# Nanobody variants against a very-short-patch-repair endonuclease

The starting design is a 118-residue nanobody that sets all three CDR loops against the very-short-patch-repair endonuclease of Brevundimonas. Every structure and change in binding described here is computed, not measured.

Target sequence: MSAPRTTRARDLRQSSGLAEQRVWERLRGGRIDGHKFRRQHPIGRWYADFACDRLRLVIELDGGIHALDEVALRDHLRQQQIEGLGWTVLRFTNKAVLDHPEALIAAIRRHAATR

Starting design: QVQLVESGGGLVQPGGSLRLSCAASGFIFRNYAMTWVRQAPGKGPEWIAVIYVVGETYRTDSTKGRFTISRDNAKNTLYLQMTSLKPEDTALYYCAKWGYLLKDKDYRGPGTQVTVSS

Folding the sequences together gives this model.
């Protein structure tokens, strides 16, 4: 049975949201070394995908902006301003966090070790 | 602070190959997506390729797949393998942390010149 185009598009959007959900499941409740992350956390006039205030660390997912041309270039000002407020921003693709979640955890721990 | 130093450029004939290197220090290299950018005389900067933390790569269509970005996290080094070089590839090539304005010198190296000429 073939899915209609509307259903297929919904499935693709759910797959992008799946990456965010999978990251949150690993971060919530201080599950990584007790570090408390928040979703959609305000920093200046921007909202970070995930942020840990004690570590001054932001995790960003590049899932909806794989066209690195126009959309990624607009994000450069945002990242610069977030970092100007004392945060470190680490960027991952949706595919990476779904296929290799251990890389995200390792990056958090490497950042924490320099603090 | 952040330091990026490119090498491997030079004069090469059309059809030739070069491998550019970018030595990184002053930050946790393996935590950052990295990019190669070029700037030809009289033109603005053009990103060529980006490599993310787990090794996923993306590259601009304009090079038609002739350039391959890679990294060696143990050596804190970024690479650009260029093949089938053409005169229009003549440019200053520099590496940078991905996610910053391409013209911002605080986030990139000074570059290495590639000149493709008969």
């Amino acid at each position: 049975m073939s899915a209609p185009r509307t259903t297929r598009a919904r499935d693709l959007r759910q797959s992008s949201g799946l990456a965010e959900q999978r990251v949150w499941e690993r971060l919530r409740g201080g599950r990584i070394d007790g570090h408390k992350f928040r979703r959609q956390h305000p920093i200046g006039r921007w909202y970070a995908d995930f942020a840990c205030d004690r570590l001054r660390l932001v995790i960003e997912l590049d899932g909806g902006i794989h066209a690195l041309d126009e959309v990624a270039l607009r994000d450069h000002l945002r990242q610069q301003q977030i970092e100007g407020l004392g945060w470190t921003v680490l960027r991952f693709t949706n595919k990476a966090v779904l296929d290799h979640p251990e890389a995200l955890i390792a990056a958090i721990r490497r950042h924490a070790a320099t603090r | 602070q952040v330091q990026l130093v490119e090498s491997g450029g030079g004069l090469v004939q059309p059809g030739g190959s070069l491998r550019l290197s970018c030595a990184a220090s002053g930050f946790i290299f393996r935590n950052y997506a990295m990019t190669w950018v070029r700037q030809a005389p009289g033109k603005g900067p053009e990103w060529i390729a980006v490599i993310y933390v787990v090794g996923e790569t993306y590259r601009t269509d304009s090079t038609k797949g002739r350039f391959t970005i890679s990294r060696d996290n143990a050596k804190n080094t970024l690479y650009l393998q260029m093949t089938s070089l053409k005169p229009e590839d003549t440019a200053l090539y520099y590496c940078a942390k991905w996610g910053y304005l391409l013209k911002d010198k605080d986030y990139r190296g000074p570059g290495t010149q590639v000149t493709v000429s008969s």

Numbering runs sequentially along each chain, without an antibody scheme. CDR1 lies against target L90 and the helix bearing R110. CDR2 meets target strand residues D62, F92 and T93, while CDR3 follows the helix carrying H76, Q80 and E83.

## 1. Y52→R

Problem: Binder Y52 hydrogen-bonds to target D62 and rests against T93. Is Y52→R predicted to improve on the start, our first reference?

Solution: No, it is a step backward, with no reliable bound structure. Arginine could pair with aspartate, but probably cannot reproduce the ring's fit.

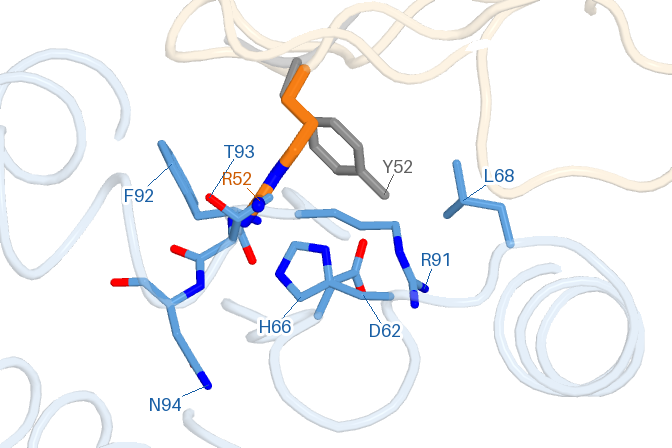
Y52→R overlaid on the reference pose near target D62 and T93, with the old side chain gray, the new orange and target residues blue. Dashes in these pictures mark polar contacts in a single prediction; the discussion ignores those that don't recur across predictions.

## 2. E56→S/L101→P

Problem: Binder E56 hydrogen-bonds to target T93, and binder L101 touches target H76. Does E56→S/L101→P weaken or strengthen the grip?

Solution: It weakens the predicted grip, and the binder's placement becomes uncertain. Serine's shorter reach or proline's backbone constraint could be responsible.

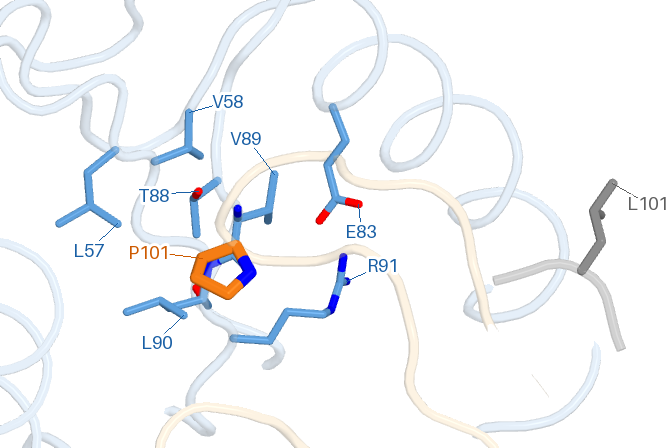
L101→P overlaid on the reference pose, with target E83, V89 and R91.

## 3. N31→Y/Y32→L

Problem: Binder N31 and Y32 both touch target L90, and N31 also meets A107 and hydrogen-bonds to R110. Is N31→Y/Y32→L a stronger binder?

Solution: No, it is predicted to be weaker. No dependable pose emerges, and the two edits' effects cannot be separated.

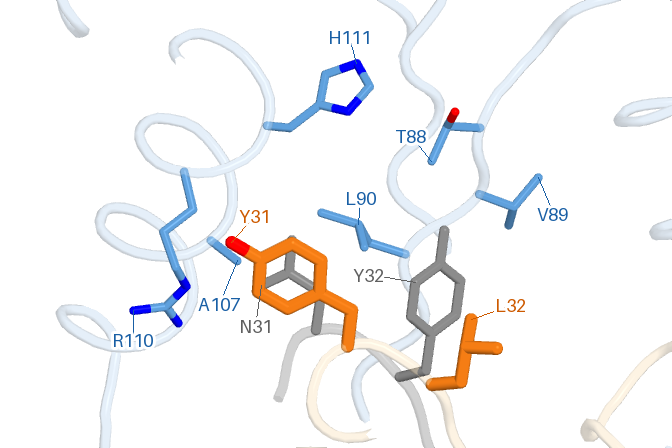
N31→Y/Y32→L beside target L90, A107 and R110.

## 4. Y100→M

Problem: Binder Y100 hydrogen-bonds to target E83 and, through its backbone, to H76. Does Y100→M sacrifice binding strength?

Solution: No, predicted strength improves, and this becomes the reference. Methionine only grazes H76, but binder K97 gains a salt bridge to E83. Binder W98 gains a backbone hydrogen bond to target Q79 and trades contact with L68 for R91, while binder Y32 leaves target L90. The benefit may come from CDR3 resettling.

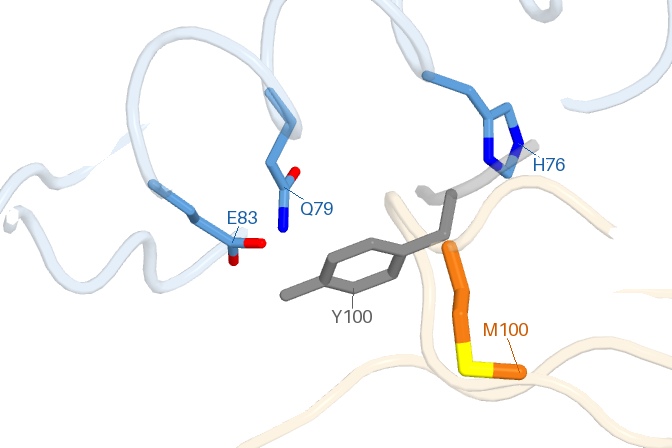
Y100→M beside target H76, Q79 and E83.

## 5. N31→L

Problem: Binder N31 touches target L90 and hydrogen-bonds to R110. Is N31→L expected to improve on the reference?

Solution: No, it is a large step backward, without a convincing pose. Leucine is similar in size but its side chain cannot hydrogen-bond, suggesting that the polar amide matters.

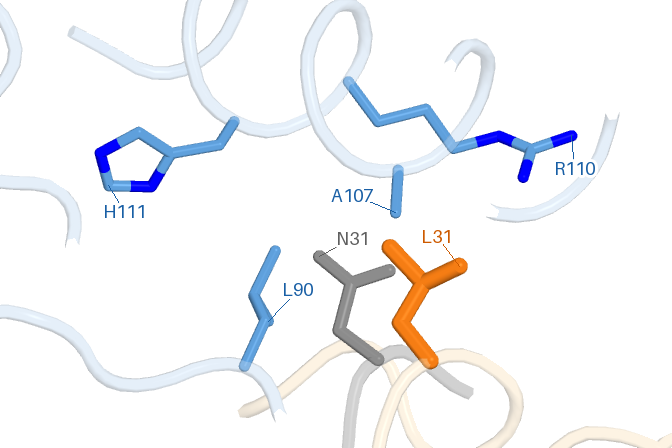
N31→L beside target L90 and R110.

## 6. K97→R/W98→T

Problem: Binder K97 pairs with target E83, while binder W98 touches target A67, H76 and R91 and hydrogen-bonds to Q79. Does K97→R/W98→T loosen or tighten the grip?

Solution: Neither: the modelled grip is essentially unchanged, so the reference stays. Arginine keeps the salt bridge, and threonine keeps only the backbone bond to Q79. New contacts from binder N31, Y32 and M100 to target A107, L90 and E83, respectively, may offset the lost ring.

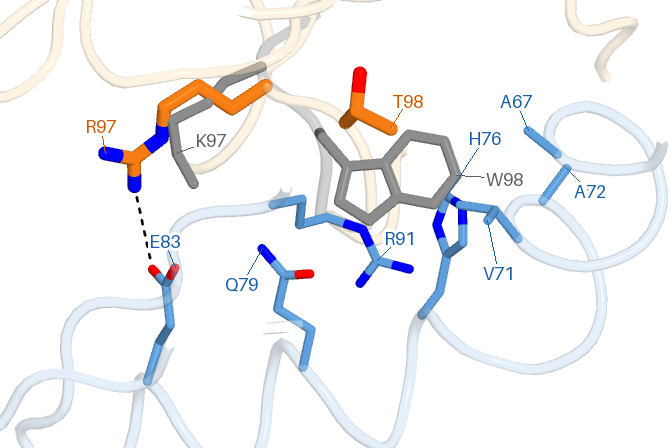
K97→R/W98→T near target H76, Q79, E83 and R91.

## 7. E56→S

Problem: Binder E56 hydrogen-bonds to target T93 and lies against K95. Does E56→S alone make a stronger binder?

Solution: No, predicted binding is far weaker, and the pose is unresolved. Serine is probably too short to reach T93, and it removes a negative charge beside the lysine.

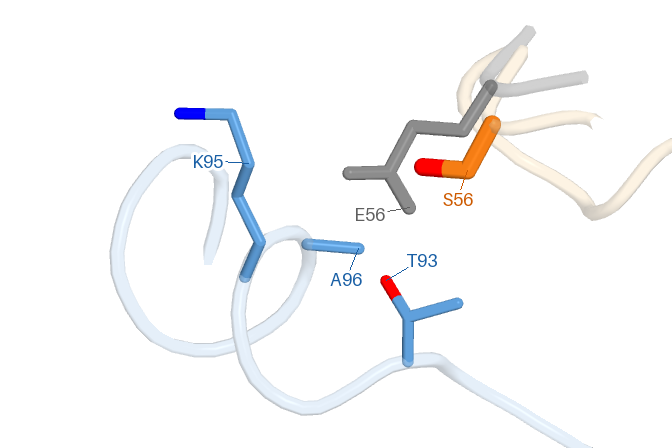
E56→S beside target T93, K95 and A96.

## 8. N31→V/E56→R

Problem: Binder N31 and E56 hydrogen-bond to target R110 and T93, respectively. Does N31→V/E56→R cost binding strength?

Solution: Yes, much predicted strength is lost, along with any reliable placement. Valine lacks the amide and arginine may repel target K95, so either could contribute.

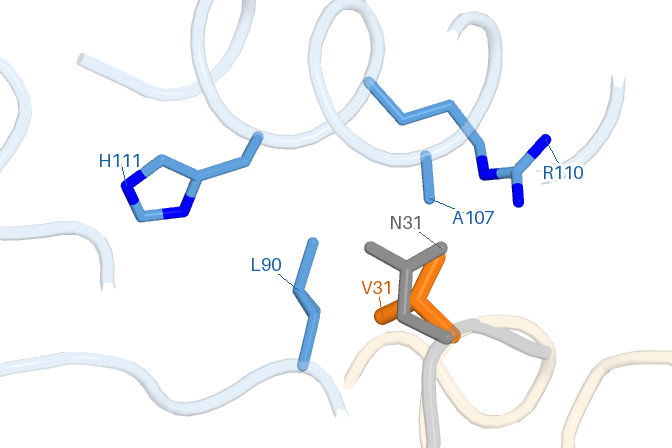
N31→V overlaid on the reference pose near target L90 and R110.

## 9. G99→H

Problem: The backbone of binder G99 hydrogen-bonds to target H76. Is G99→H a predicted improvement?

Solution: No, it is roughly equal and is not kept. Histidine retains that bond and adds packing against target D75, Q79 and R91. These and other gains may be cancelled by losses, including binder K97's salt bridge and W98's backbone bond to Q79.

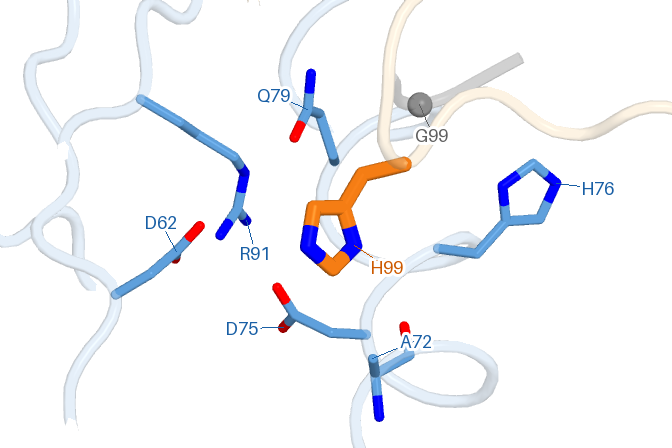
G99→H among target D75, H76, Q79 and R91.

## 10. Y58→F/W98→D

Problem: Binder Y58 touches target G64, and binder W98 sits against target A67, H76 and R91. What does Y58→F/W98→D do to the grip?

Solution: It greatly weakens the computed grip, leaving no trustworthy pose. Since threonine is tolerated at 98 in step 6, aspartate's charge is a likelier cause than its size, though Y58's missing hydroxyl could also matter.

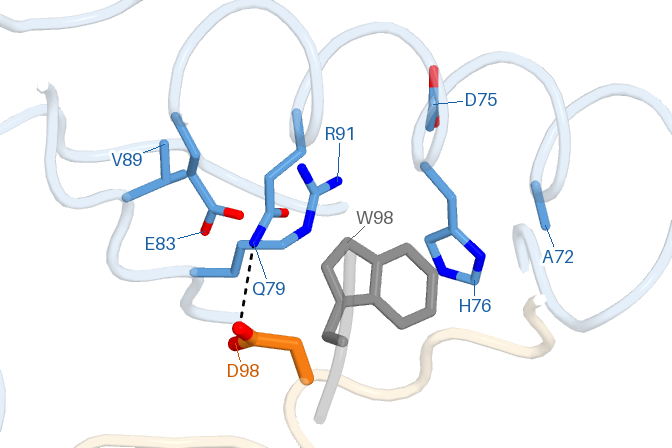
W98→D near target D75, H76, E83 and R91.

## 11. W98→Y/M100→Y

Problem: Binder W98 contacts target A67, H76, Q79 and R91, while binder M100 just brushes H76. Is W98→Y/M100→Y a stronger binder?

Solution: Yes, it is predicted to be far stronger and becomes the reference. Y98 keeps the ring packing and hydrogen-bonds to A67's backbone. Y100 regains its bonds to target H76 and E83, and binder L101 adds a backbone bond to target Q80, although K97's salt bridge goes.

This variant differs from the start only by W98→Y, which isolates that edit's benefit when Y100 is present. Tyrosine probably suits the site by combining a flat ring with a hydroxyl that reaches the target loop.

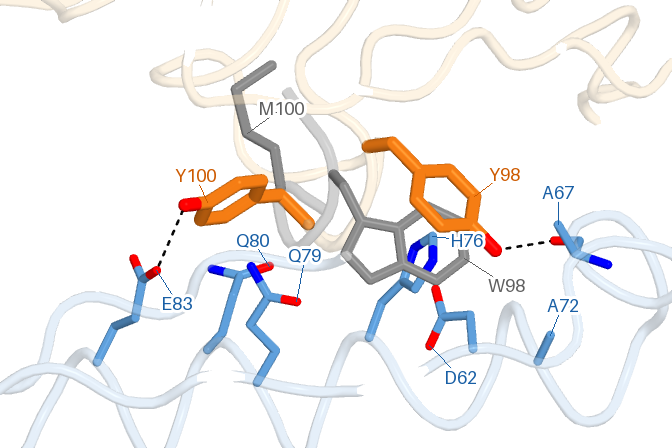
W98→Y/M100→Y near target A67, H76, Q80 and E83.

## 12. Y52→A/G99→Q

Problem: Binder Y52 hydrogen-bonds to target D62 and touches A67 and T93, while binder G99 makes only glancing contacts. Does Y52→A/G99→Q sacrifice strength?

Solution: Yes, predicted strength falls sharply, and no clear pose remains. Position 99 accepts histidine in step 9, so losing the tyrosine is the likelier cause, though it is not isolated.

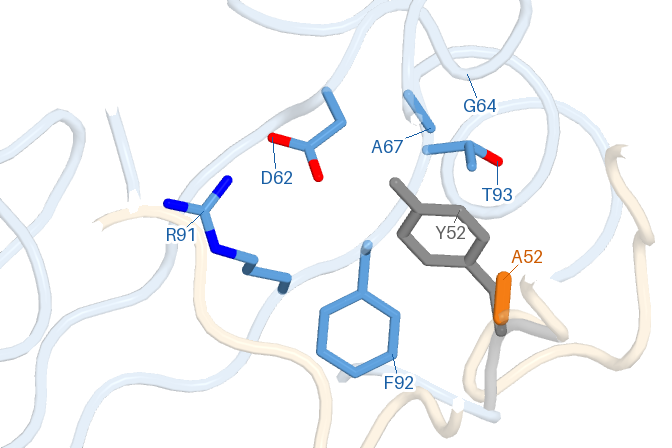
Y52→A overlaid on the reference pose near target D62, A67 and T93.

## 13. Y52→F/Y100→E

Problem: Binder Y52 and Y100 hydrogen-bond to the target acids D62 and E83, respectively. Is Y52→F/Y100→E predicted to beat the reference?

Solution: No, it falls far behind. Phenylalanine keeps only the contact with target T93, glutamate puts a like charge beside E83, and binder Y98 loses its bond to target A67. Both the missing hydroxyl and the repulsion plausibly hurt.

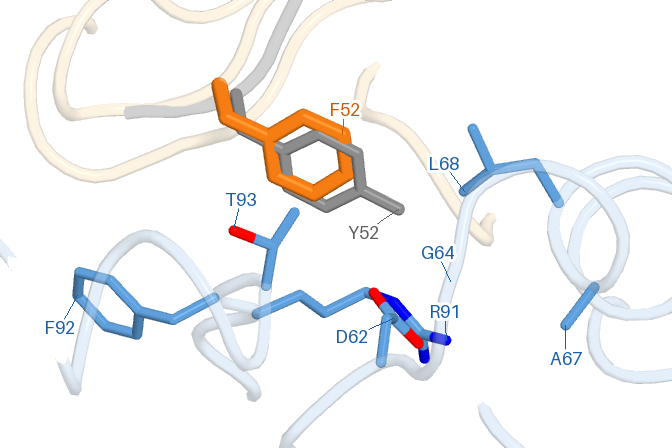
Y52→F beside target D62, A67 and T93.

## 14. E56→F/Y58→N

Problem: Binder E56 meets target T93 and K95, and binder Y58 covers target G64 and I65. Does E56→F/Y58→N weaken or strengthen the hold?

Solution: It greatly weakens the predicted hold, and the binder cannot be placed reliably. Losing glutamate's hydrogen bond, tyrosine's packing or both may explain this.

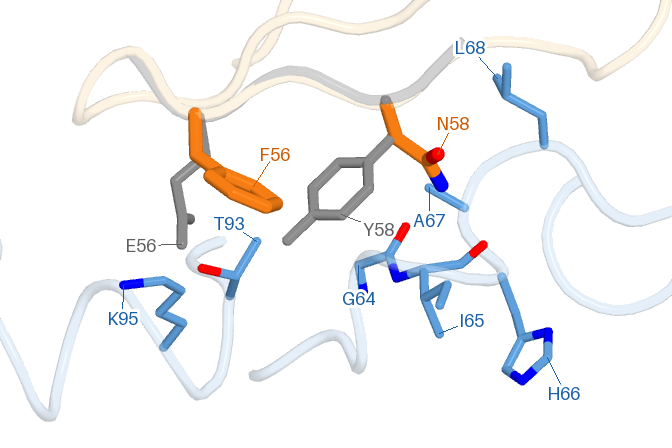
E56→F/Y58→N overlaid on the reference pose near target G64, I65, T93 and K95.

## 15. I28→T

Problem: Binder I28 rests against target R110 and T114. Is I28→T a stronger binder?

Solution: No, it is modelled as far weaker. Threonine hardly reaches either residue, suggesting that this stretch of helix needs a larger nonpolar partner.

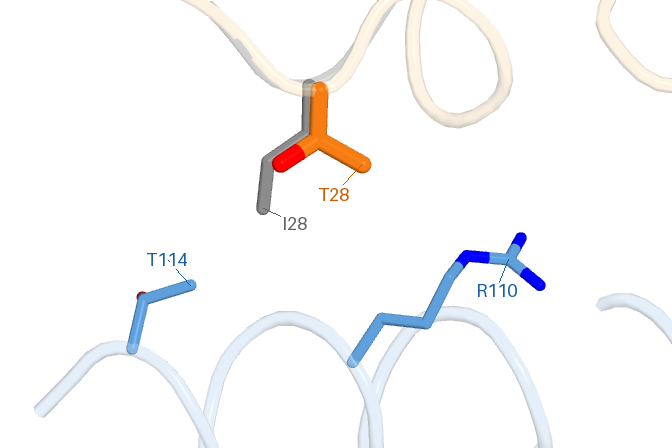
I28→T beside target R110 and T114.

## 16. V50→W

Problem: Binder V50 touches target L68. Does V50→W give up binding strength?

Solution: Yes, predicted strength drops steeply, with no credible pose. Tryptophan is also hydrophobic, but is probably too bulky for the space.

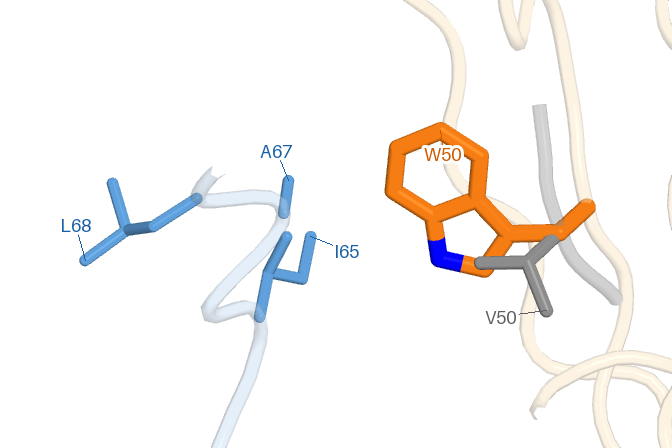
V50→W beside target I65, A67 and L68.

## What this target wants

The best design comes from step 11. It carries W98→Y as its only net edit and ranks far above the start, with a moderately confident predicted interface.

Final design: QVQLVESGGGLVQPGGSLRLSCAASGFIFRNYAMTWVRQAPGKGPEWIAVIYVVGETYRTDSTKGRFTISRDNAKNTLYLQMTSLKPEDTALYYCAKYGYLLKDKDYRGPGTQVTVSS

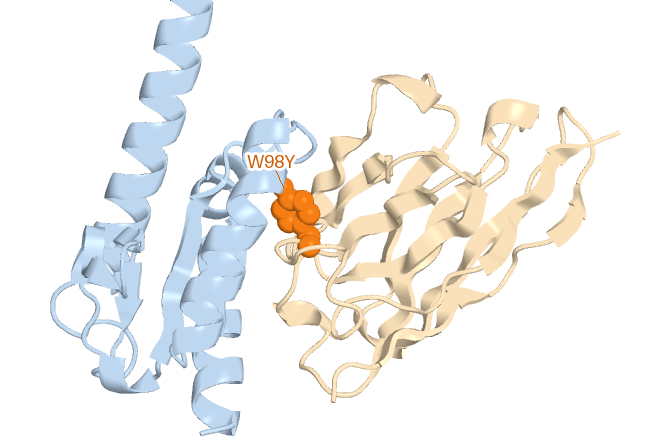
The final complex, with the target pale blue, the binder pale orange and the W98→Y side chain as orange spheres.

The predictions favor tyrosines that both pack and hydrogen-bond: binder Y98 against target A67, and binder Y52 against target D62. Binder Y100 does likewise at target E83, although methionine ranks higher there when 98 is tryptophan. They also favor an amide at binder 31 facing target R110, glutamate at 56 beside target T93 and K95, nonpolar isoleucine at 28 and compact valine at 50.

Single edits argue against shortening 28 or 56, making 31 nonpolar, putting arginine at 52 or crowding 50. Paired edits suggest, less firmly, avoiding acids at 98 and 100 and keeping tyrosine at 58.